# Mutating an antibody Fv against bacterial thioredoxin

The target was a bacterial thioredoxin, a small protein that reduces disulfide bonds through a pair of cysteines.

Target sequence: MSVSENKNINKDPNLTSKTLTTDLKSNKAINNKKQEKLPKLIDLGADKCIPCKMMKPILEELKASYAGKLDVEIIDVWENPKEGDKYGISIIPTQIFFDPEGKEFYRHEGFMSKEDILNTFKQKGMKLD

Starting Fv: VH: EVQLVESGGGLVQPGGSLRLSCAASGFTYDDYWAHWVRQAPGKGLEWVASIYTGDGDTYYADSVKGRFTISADTSKNTAYLQMNSLRAEDTAVYYCAREDYDDSGYGSMAYWGQGTLVTVSS VL: DIQMTQSPSSLSASVGDRVTITCRASQSSLIAAAWYQQKPGKAPKLLIYSNKYLASGVPSRFSGSRSGTDFTLTISSLQPEDFATYYCQQYAIYKPDDTTFGQGTKVEIK

The two are predicted to dock like this:
């Protein structure tokens, strides 16, 4: 099993103070935004972190299968340690979930399956097909 | 089943050298983290060195930097610790350790050998 | 250097007791913890990784938690095989050469 090969450094997501499920449903209704605002998944990890390497094929599959529907960002915190501090993580890999307005609504520590990732978005009312 | 077996310990005089080996079996990945951790008699655990075998990057505790060298031969599934300029405070049981590929988090040490004793004494 | 101050250094307990062991890190948000059990003449055994996750084959009476700079190992109901020395380990997620162990806690039969 290959778990290596991913270094992604991306811009900080915009967080908002809104936590209402109604906001998430509103964004789902306008999923085809002209501005290409999408729900977002950030995975913070490192190339030499074995469970992070196990995440790599899942993240690449999500990136390919949900292009235009889900923004997938992979951040290497060994190359960019300030990103780890910025998101306040202490465990890698960590997955952080954002709605289309850029508001974080969930995070998970450790290995996370594709099914659990997709279900997390579904439970917040986001359809990615 | 993953097994780690250390060897090469023994009695050595201060200023001397020893090379420890850690032979692994039951392991199928080409690249992994290998660690050395030591325990002085009656004392706690002290991390010594680590290597990522995928690119050969090495990391050392300050107490051994410049004196010890960790290496690996992936064709033999074996990690090594070359210990030079040995001191009395290097006397310890030396363990090799590795992380679990399936269900342990980054940085933890799921597999350990039985240890090999190094005694530095005149 | 991140220091891990483990307490207590020893404790006496009876079978069935709830046991709590604490490690305090000198810094927050840059580290995670693992916990190990070691019996005399044996190698350490991983119990908990990433603050709170059980290693494979470890009984559910073991649990780990974190609150700020405090990391805790709990044994909910001590068993005869749990009399051992316990170590915490911190590791920095940004620097693979920044790991330290606590000094250990010996759990003895009362």
């Amino acid at each position: 099993m290959s778990v290596s090969e991913n270094k992604n450094i991306n811009k900080d997501p915009n967080l908002t103070s809104k936590t209402l499920t109604t906001d998430l449903k509103s964004n789902k209704a306008i999923n085809n935004k002209k501005q290409e605002k999408l729900p977002k998944l950030i995975d913070l990890g490192a190339d030499k972190c074995i469970p992070c390497k196990m995440m790599k094929p899942i993240l690449e599959e999500l990136k390919a299968s949900y292009a235009g529907k889900l923004d997938v960002e992979i951040i290497d915190v060994w190359e960019n340690p300030k990103e780890g501090d910025k998101y306040g993580i202490s465990i890698i890999p960590t997955q952080i979930f954002f709605d289309p307005e850029g508001k974080e609504f969930y995070r998970h520590e450790g290995f996370m399956s594709k099914e659990d990732i997709l279900n997390t978005f579904k439970q917040k009312g986001m359809k990615l097909d | 089943e993953v097994q780690l077996v250390e060897s090469g310990g023994g009695l050595v005089q201060p200023g001397g050298s020893l090379r420890l080996s850690c032979a692994a079996s039951g392991f199928t990945y080409d690249d992994y983290w290998a660690h050395w951790v030591r325990q002085a008699p009656g004392k706690g655990l002290e991390w010594v060195a680590s290597i990522y075998t995928g690119d050969g990057d090495t990391y050392y505790a300050d107490s051994v930097k410049g004196r010890f060298t960790i290496s690996a031969d992936t064709s033999k599934n074996t990690a090594y610790l070359q210990m030079n300029s040995l001191r009395a405070e290097d006397t310890a049981v030396y363990y090799c350790a590795r992380e679990d590929y399936d269900d342990s988090g980054y940085g933890s040490m799921a597999y350990w050998g039985q240890g090999t004793l190094v005694t530095v004494s005149s | 250097d991140i220091q891990m101050t483990q307490s207590p250094s020893s404790l006496s307990a009876s079978v069935g007791d709830r046991v709590t062991i604490t490690c305090r890190a000198s810094q927050s948000s840059l580290i995670a913890a693992a916990w190990y059990q070691q019996k005399p003449g044996k190698a350490p055994k991983l119990l908990i990784y990433s603050n709170k996750y059980l290693a494979s084959g470890v009984p559910s009476r073991f649990s780990g938690s974190r609150s700020g700079t405090d990391f805790t190992l709990t044994i909910s109901s001590l068993q005869p095989e749990d009399f051992a020395t316990y170590y915490c380990q911190q590791y920095a997620i940004y620097k693979p050469d920044d790991t330290t162990f606590g000094q250990g806690t010996k759990v003895e039969i009362k």

The site comprised a stretch around the cysteines (D47 to K53), a patch from V77 to D85, a loop from I89 to I92 and the region around E109. Antibody residues carry the prefix VH or VL, whereas target residues have none, and numbering is sequential along each chain. All structures and effects on binding described here were computed by a predictive model, and none was measured experimentally.

## VL A32Y

The VL A32Y mutant, altered in CDR-L1, scored below the starting design. Alanine had grazed S90 and I91. Tyrosine rested against S90, but VH Y106 lost I92 and VL I93 lost I89, suggesting that the ring disturbed the fit along this loop.

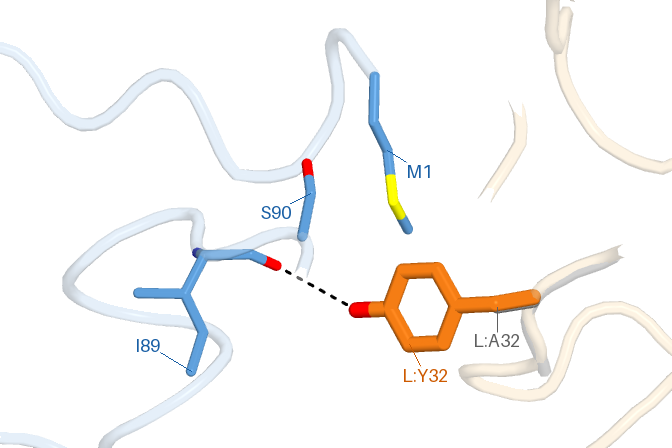
VL A32Y near I89 and S90, with the old binder overlaid on the new pose, the old side chain gray, the new one orange and target residues blue. Only one of the repeated predictions is pictured each time, with dashes for its possible hydrogen bonds; the description keeps to bonds found in a majority of the models.

## VH S104R

VH S104R, in CDR-H3, gave a better predicted binder and became the current lead. Serine had brushed P51, while arginine reached lightly toward I91, E109 and G110. VH D103 gained a backbone hydrogen bond with F111, VL S29 bonded to D85, and VH Y29 met I50. Attraction to the acidic E109 may have helped, although no salt bridge appeared.

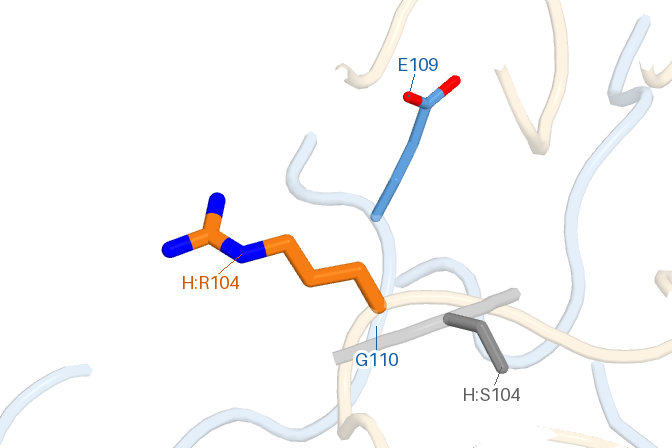
VH S104R near E109 and G110, with the old binder overlaid on the new pose.

## VL A32L

Made on the new lead, VL A32L was computed to be unfavorable. Leucine reached I91, but the hydrogen bonds from VL S29 to D85 and VL N51 to S90 disappeared, as did the contact of VL L30 with P81. As with tyrosine, added bulk seemed to displace its neighbors.

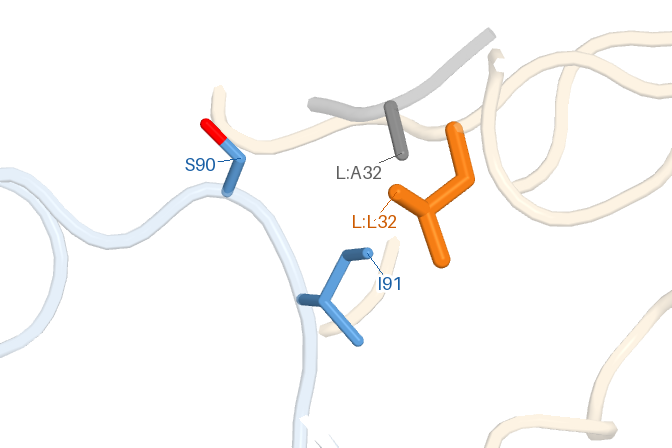
VL A32L beside S90 and I91.

## VH Y52D

The CDR-H2 mutant VH Y52D scored far below the current lead. Tyrosine had lain against K48 and hydrogen-bonded to K53. Aspartate formed a salt bridge with K48, but VH W33 lost its bond to the K48 backbone and VH D31 its bridge to K53. With VH D55 and VH D57 already near K48, another carboxylate probably offered little in exchange for the ring.

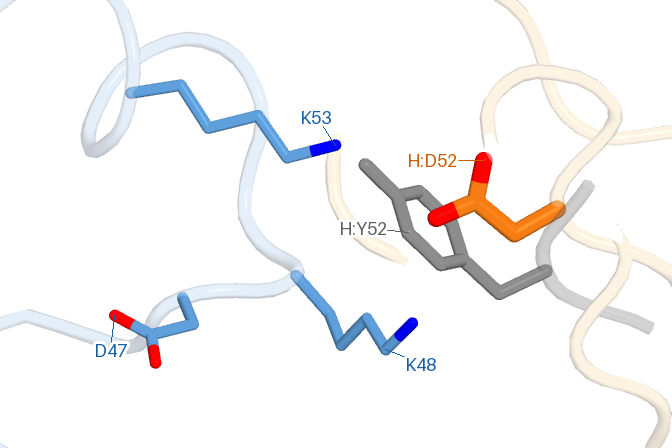
VH Y52D with D47, K48 and K53.

## VH Y106F

Predicted binding was essentially unchanged by VH Y106F, which was not retained. This CDR-H3 tyrosine had contacted C49, W78 and I92. Phenylalanine kept C49 and I92, while VL Y94 picked up W78, so the hydroxyl appeared dispensable.

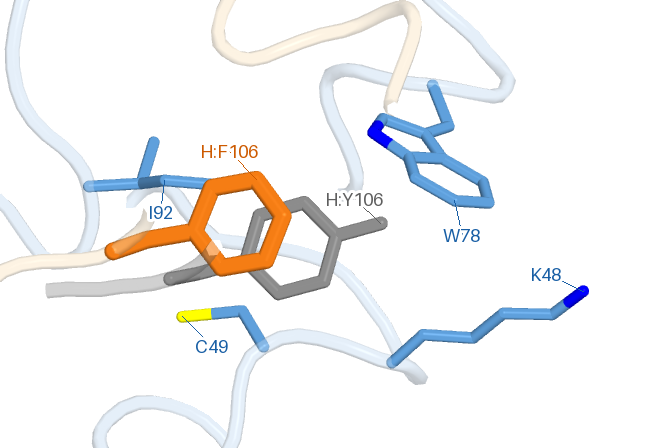
VH Y106F among C49, W78 and I92.

## VH D103W

VH D103W, also in CDR-H3, scored about level with the current lead and was set aside. Tryptophan preserved both the packing and the backbone hydrogen bond with F111, and added P51 and M54. The contacts did not explain why this extra nonpolar surface brought no gain.

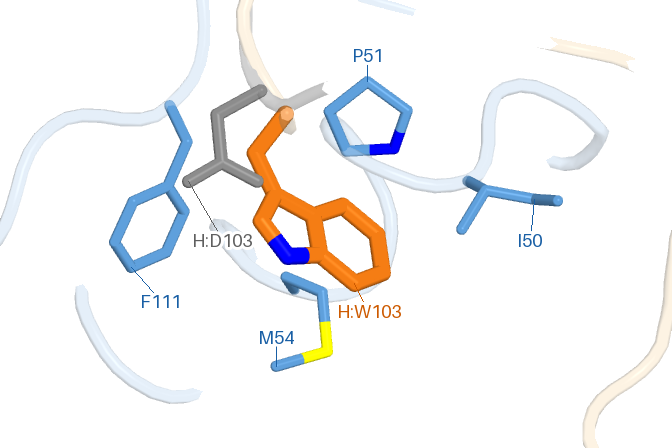
VH D103W with P51, M54 and F111.

## VH Y52R

VH Y52R was predicted to destabilize the complex. Arginine still lay along K48 and bonded to the D47 backbone, but the tyrosine's bond to K53 was gone, as was that from VH Y59 to K48. Its positive charge sat close to both lysines, making repulsion a plausible cost.

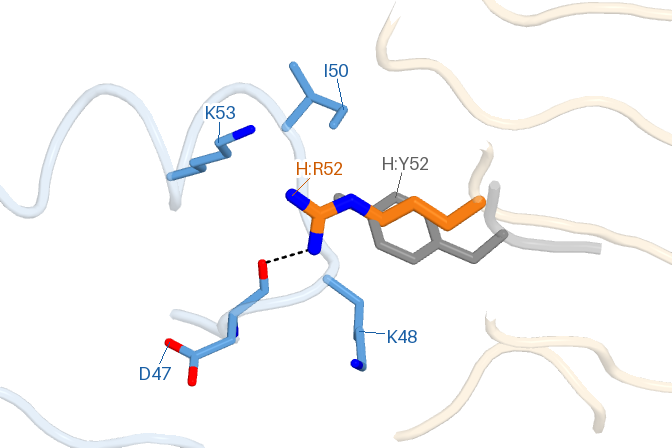
VH Y52R near D47, K48 and K53.

## VH W33F and VL S50L

Combining VH W33F with VL S50L produced a much poorer predicted binder. The CDR-H1 tryptophan had packed against K48 and W78 and donated a hydrogen bond to the K48 backbone, which a phenylalanine side chain cannot do. The CDR-L2 serine had touched I91. The mutant could not be placed reliably on the target, so its contacts were unknown, and neither mutation could be blamed alone.

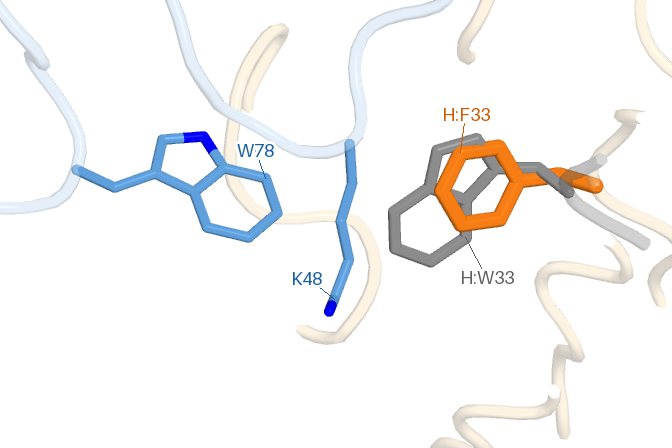
VH W33F with K48 and W78.

## VL S29T and VL Y94D

The mutant carrying VL S29T and VL Y94D scored above the current lead and replaced it. In CDR-L1, serine's bond to D85 gave way to a threonine without a consistent partner. In CDR-L3, aspartate kept the tyrosine's contact with P81 and added V77. Elsewhere, VH R104 settled against E109 and VH Y52 against I50, while K53 lost its links to VH D31 and VH Y52. The gain may have reflected this broader shift and could not be assigned to either mutation.

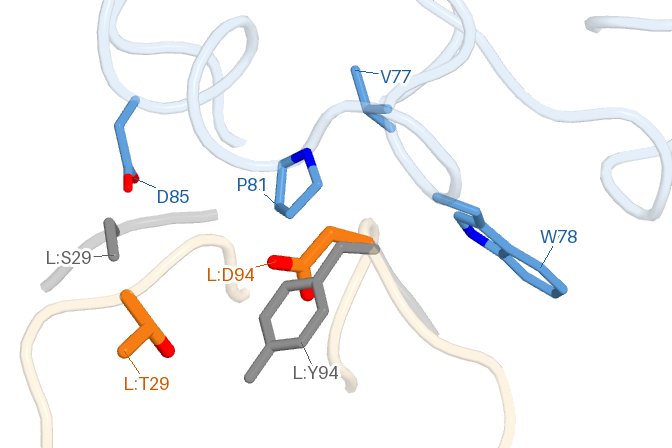
VL S29T and VL Y94D with V77, W78, P81 and D85.

## VL I93R and VL P96R

With VL I93R and VL P96R in CDR-L3, the Fv was expected to be a weaker binder. Isoleucine had covered I89 through I92 and made a backbone hydrogen bond to W78, against which the proline rested. VL R93 retained only I92, and VL R96 found no stable contact. Long, charged side chains apparently suited this largely nonpolar surface poorly, though their effects were not separated.

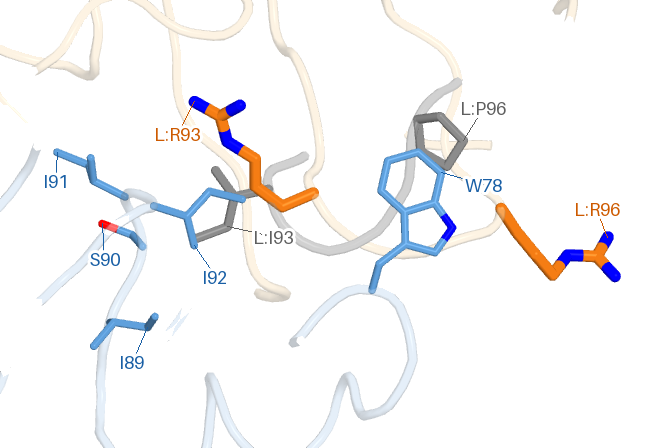
VL I93R and VL P96R with W78 and the I89 to I92 loop.

## VH Y52H and VL Y53H

Together, VH Y52H and VL Y53H were computed to be strongly unfavorable. VH H52 kept K48 but lost I50. In CDR-L2, VL Y53 had leaned on I91 and hydrogen-bonded to E109, whereas histidine only skimmed them, and VH R104 also lost its packing on E109. The smaller rings may have lacked the reach needed at either site or both.

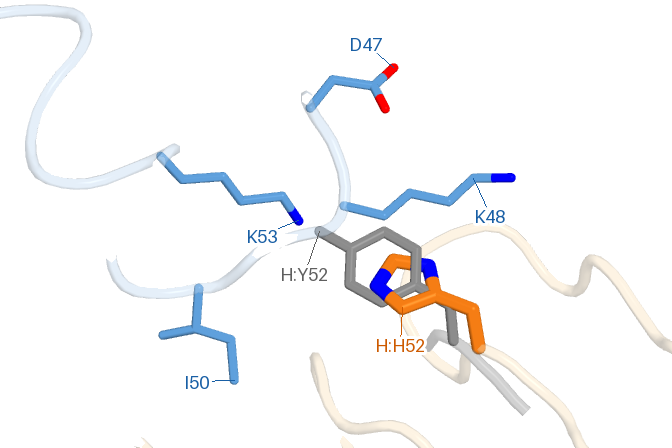
VH Y52H with K48, I50 and K53.

## VH Y52D in the newer background

On the lead that now included VL S29T and VL Y94D, VH Y52D again gave a far poorer predicted binder. Packing against K48 and I50 was exchanged for a salt bridge to K48, and VH Y59 lost its bond to that lysine. Since both charges had fared badly here, the large neutral ring was probably what mattered.

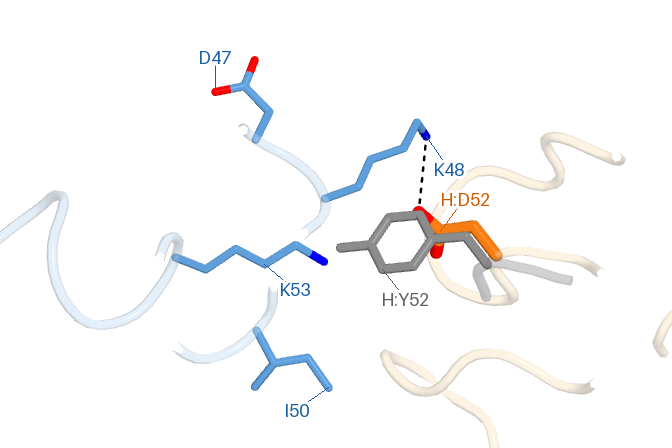
VH Y52D beside D47, K48, I50 and K53.

## VL D94N

VL D94N made no appreciable difference to predicted binding and was not kept. Asparagine held V77 and touched W78 in place of P81, suggesting that a negative charge was not essential here.

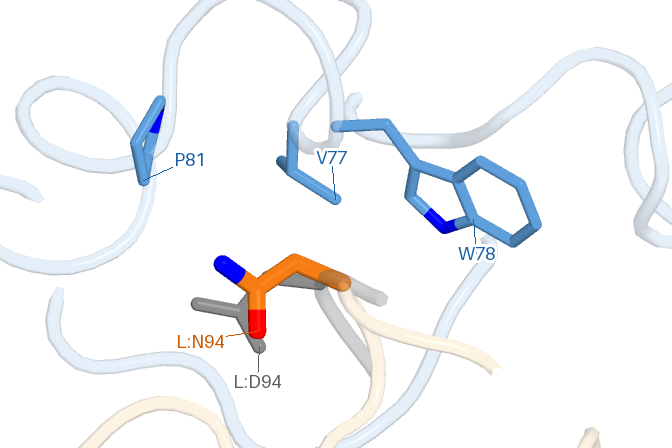
VL D94N with V77, W78 and P81.

## VH G105S

The CDR-H3 mutation VH G105S was computed to be roughly neutral, leaving the current lead in place. Serine, like glycine, only grazed P51, and the adjacent VH R104 shifted from E109 to F111. A small side chain seemed to be tolerated without contributing much.

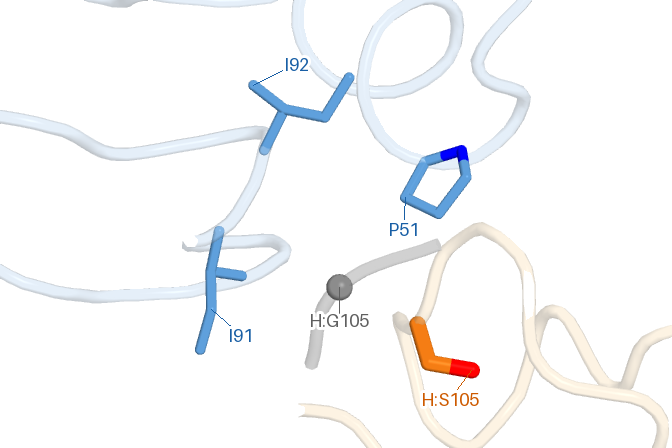
VH G105S near P51, I91 and I92.

## VL A32S

VL A32S was predicted to stabilize the complex and was carried forward. Where alanine had merely brushed S90, serine hydrogen-bonded to its backbone. VL L30 gained P81, although VH Y106 lost W78. Unlike tyrosine or leucine, serine was probably small enough to add a contact without crowding the loop.

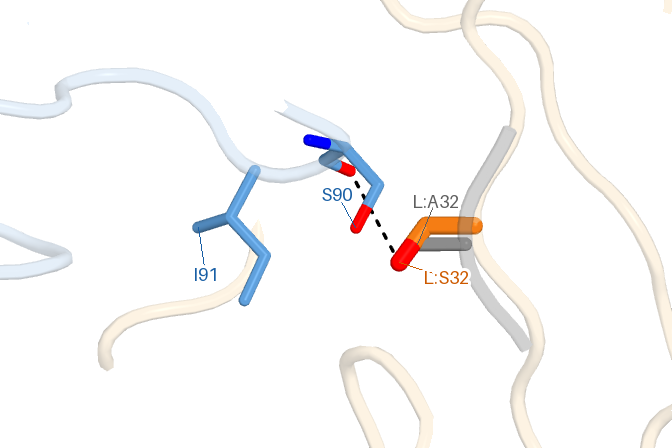
VL A32S beside S90 and I91.

## VH D31Y and VH D55Y

The double mutant VH D31Y and VH D55Y scored below the current lead. VH position 31, in CDR-H1, remained peripheral. In CDR-H2, VH Y55 packed against D47 and K48 and bonded to D47, but gave up the salt bridge to K48. Contacts from VH R104 to E109, VL Y53 to I91 and VL D94 to V77 also receded. Loss of the charge pair was a plausible cause, though it was not isolated.

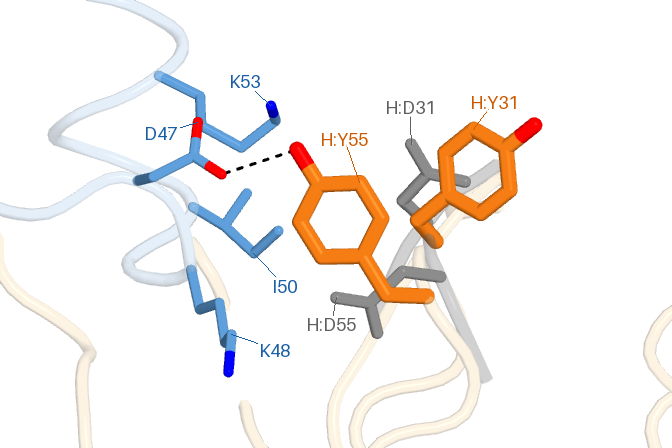
VH D31Y and VH D55Y with D47, K48, I50 and K53.

## The resulting Fv and the target's preferences

The best design combined VH S104R with VL S29T, VL A32S and VL Y94D. It was expected to be a much stronger binder than the starting Fv, and its interface was modelled with confidence.

Final Fv: VH: EVQLVESGGGLVQPGGSLRLSCAASGFTYDDYWAHWVRQAPGKGLEWVASIYTGDGDTYYADSVKGRFTISADTSKNTAYLQMNSLRAEDTAVYYCAREDYDDRGYGSMAYWGQGTLVTVSS VL: DIQMTQSPSSLSASVGDRVTITCRASQSTLISAAWYQQKPGKAPKLLIYSNKYLASGVPSRFSGSRSGTDFTLTISSLQPEDFATYYCQQYAIDKPDDTTFGQGTKVEIK

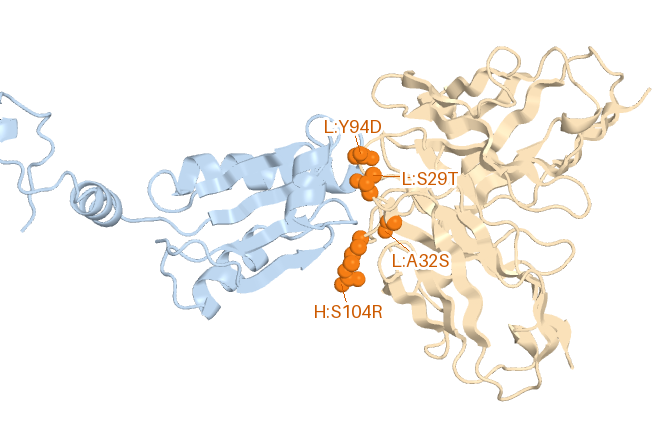
The final complex, with the target pale blue, the Fv pale orange and the mutated side chains as orange spheres.

Around K48, the predictions favored aromatic packing from VH W33 and VH Y52, salt bridges from VH D55 and VH D57, and a hydrogen bond from VH Y59. The surface formed by C49, W78 and I89 to I92 suited nonpolar partners: VL I93, VL P96 and either tyrosine or phenylalanine at VH 106. E109 was met by the basic VH R104 and VL K52 and by VL Y53, while S90 accepted small polar partners in VL S32 and VL N51. VL T29, VL L30 and VL D94 covered the patch from V77 to D85, with asparagine serving about equally at VL 94.

The predictions disfavored bulk at VL 32 and either charge at VH 52. Paired mutations also argued, less specifically, against arginines at VL 93 and VL 96, smaller rings at the aromatic contacts, and removal of an acidic partner of K48.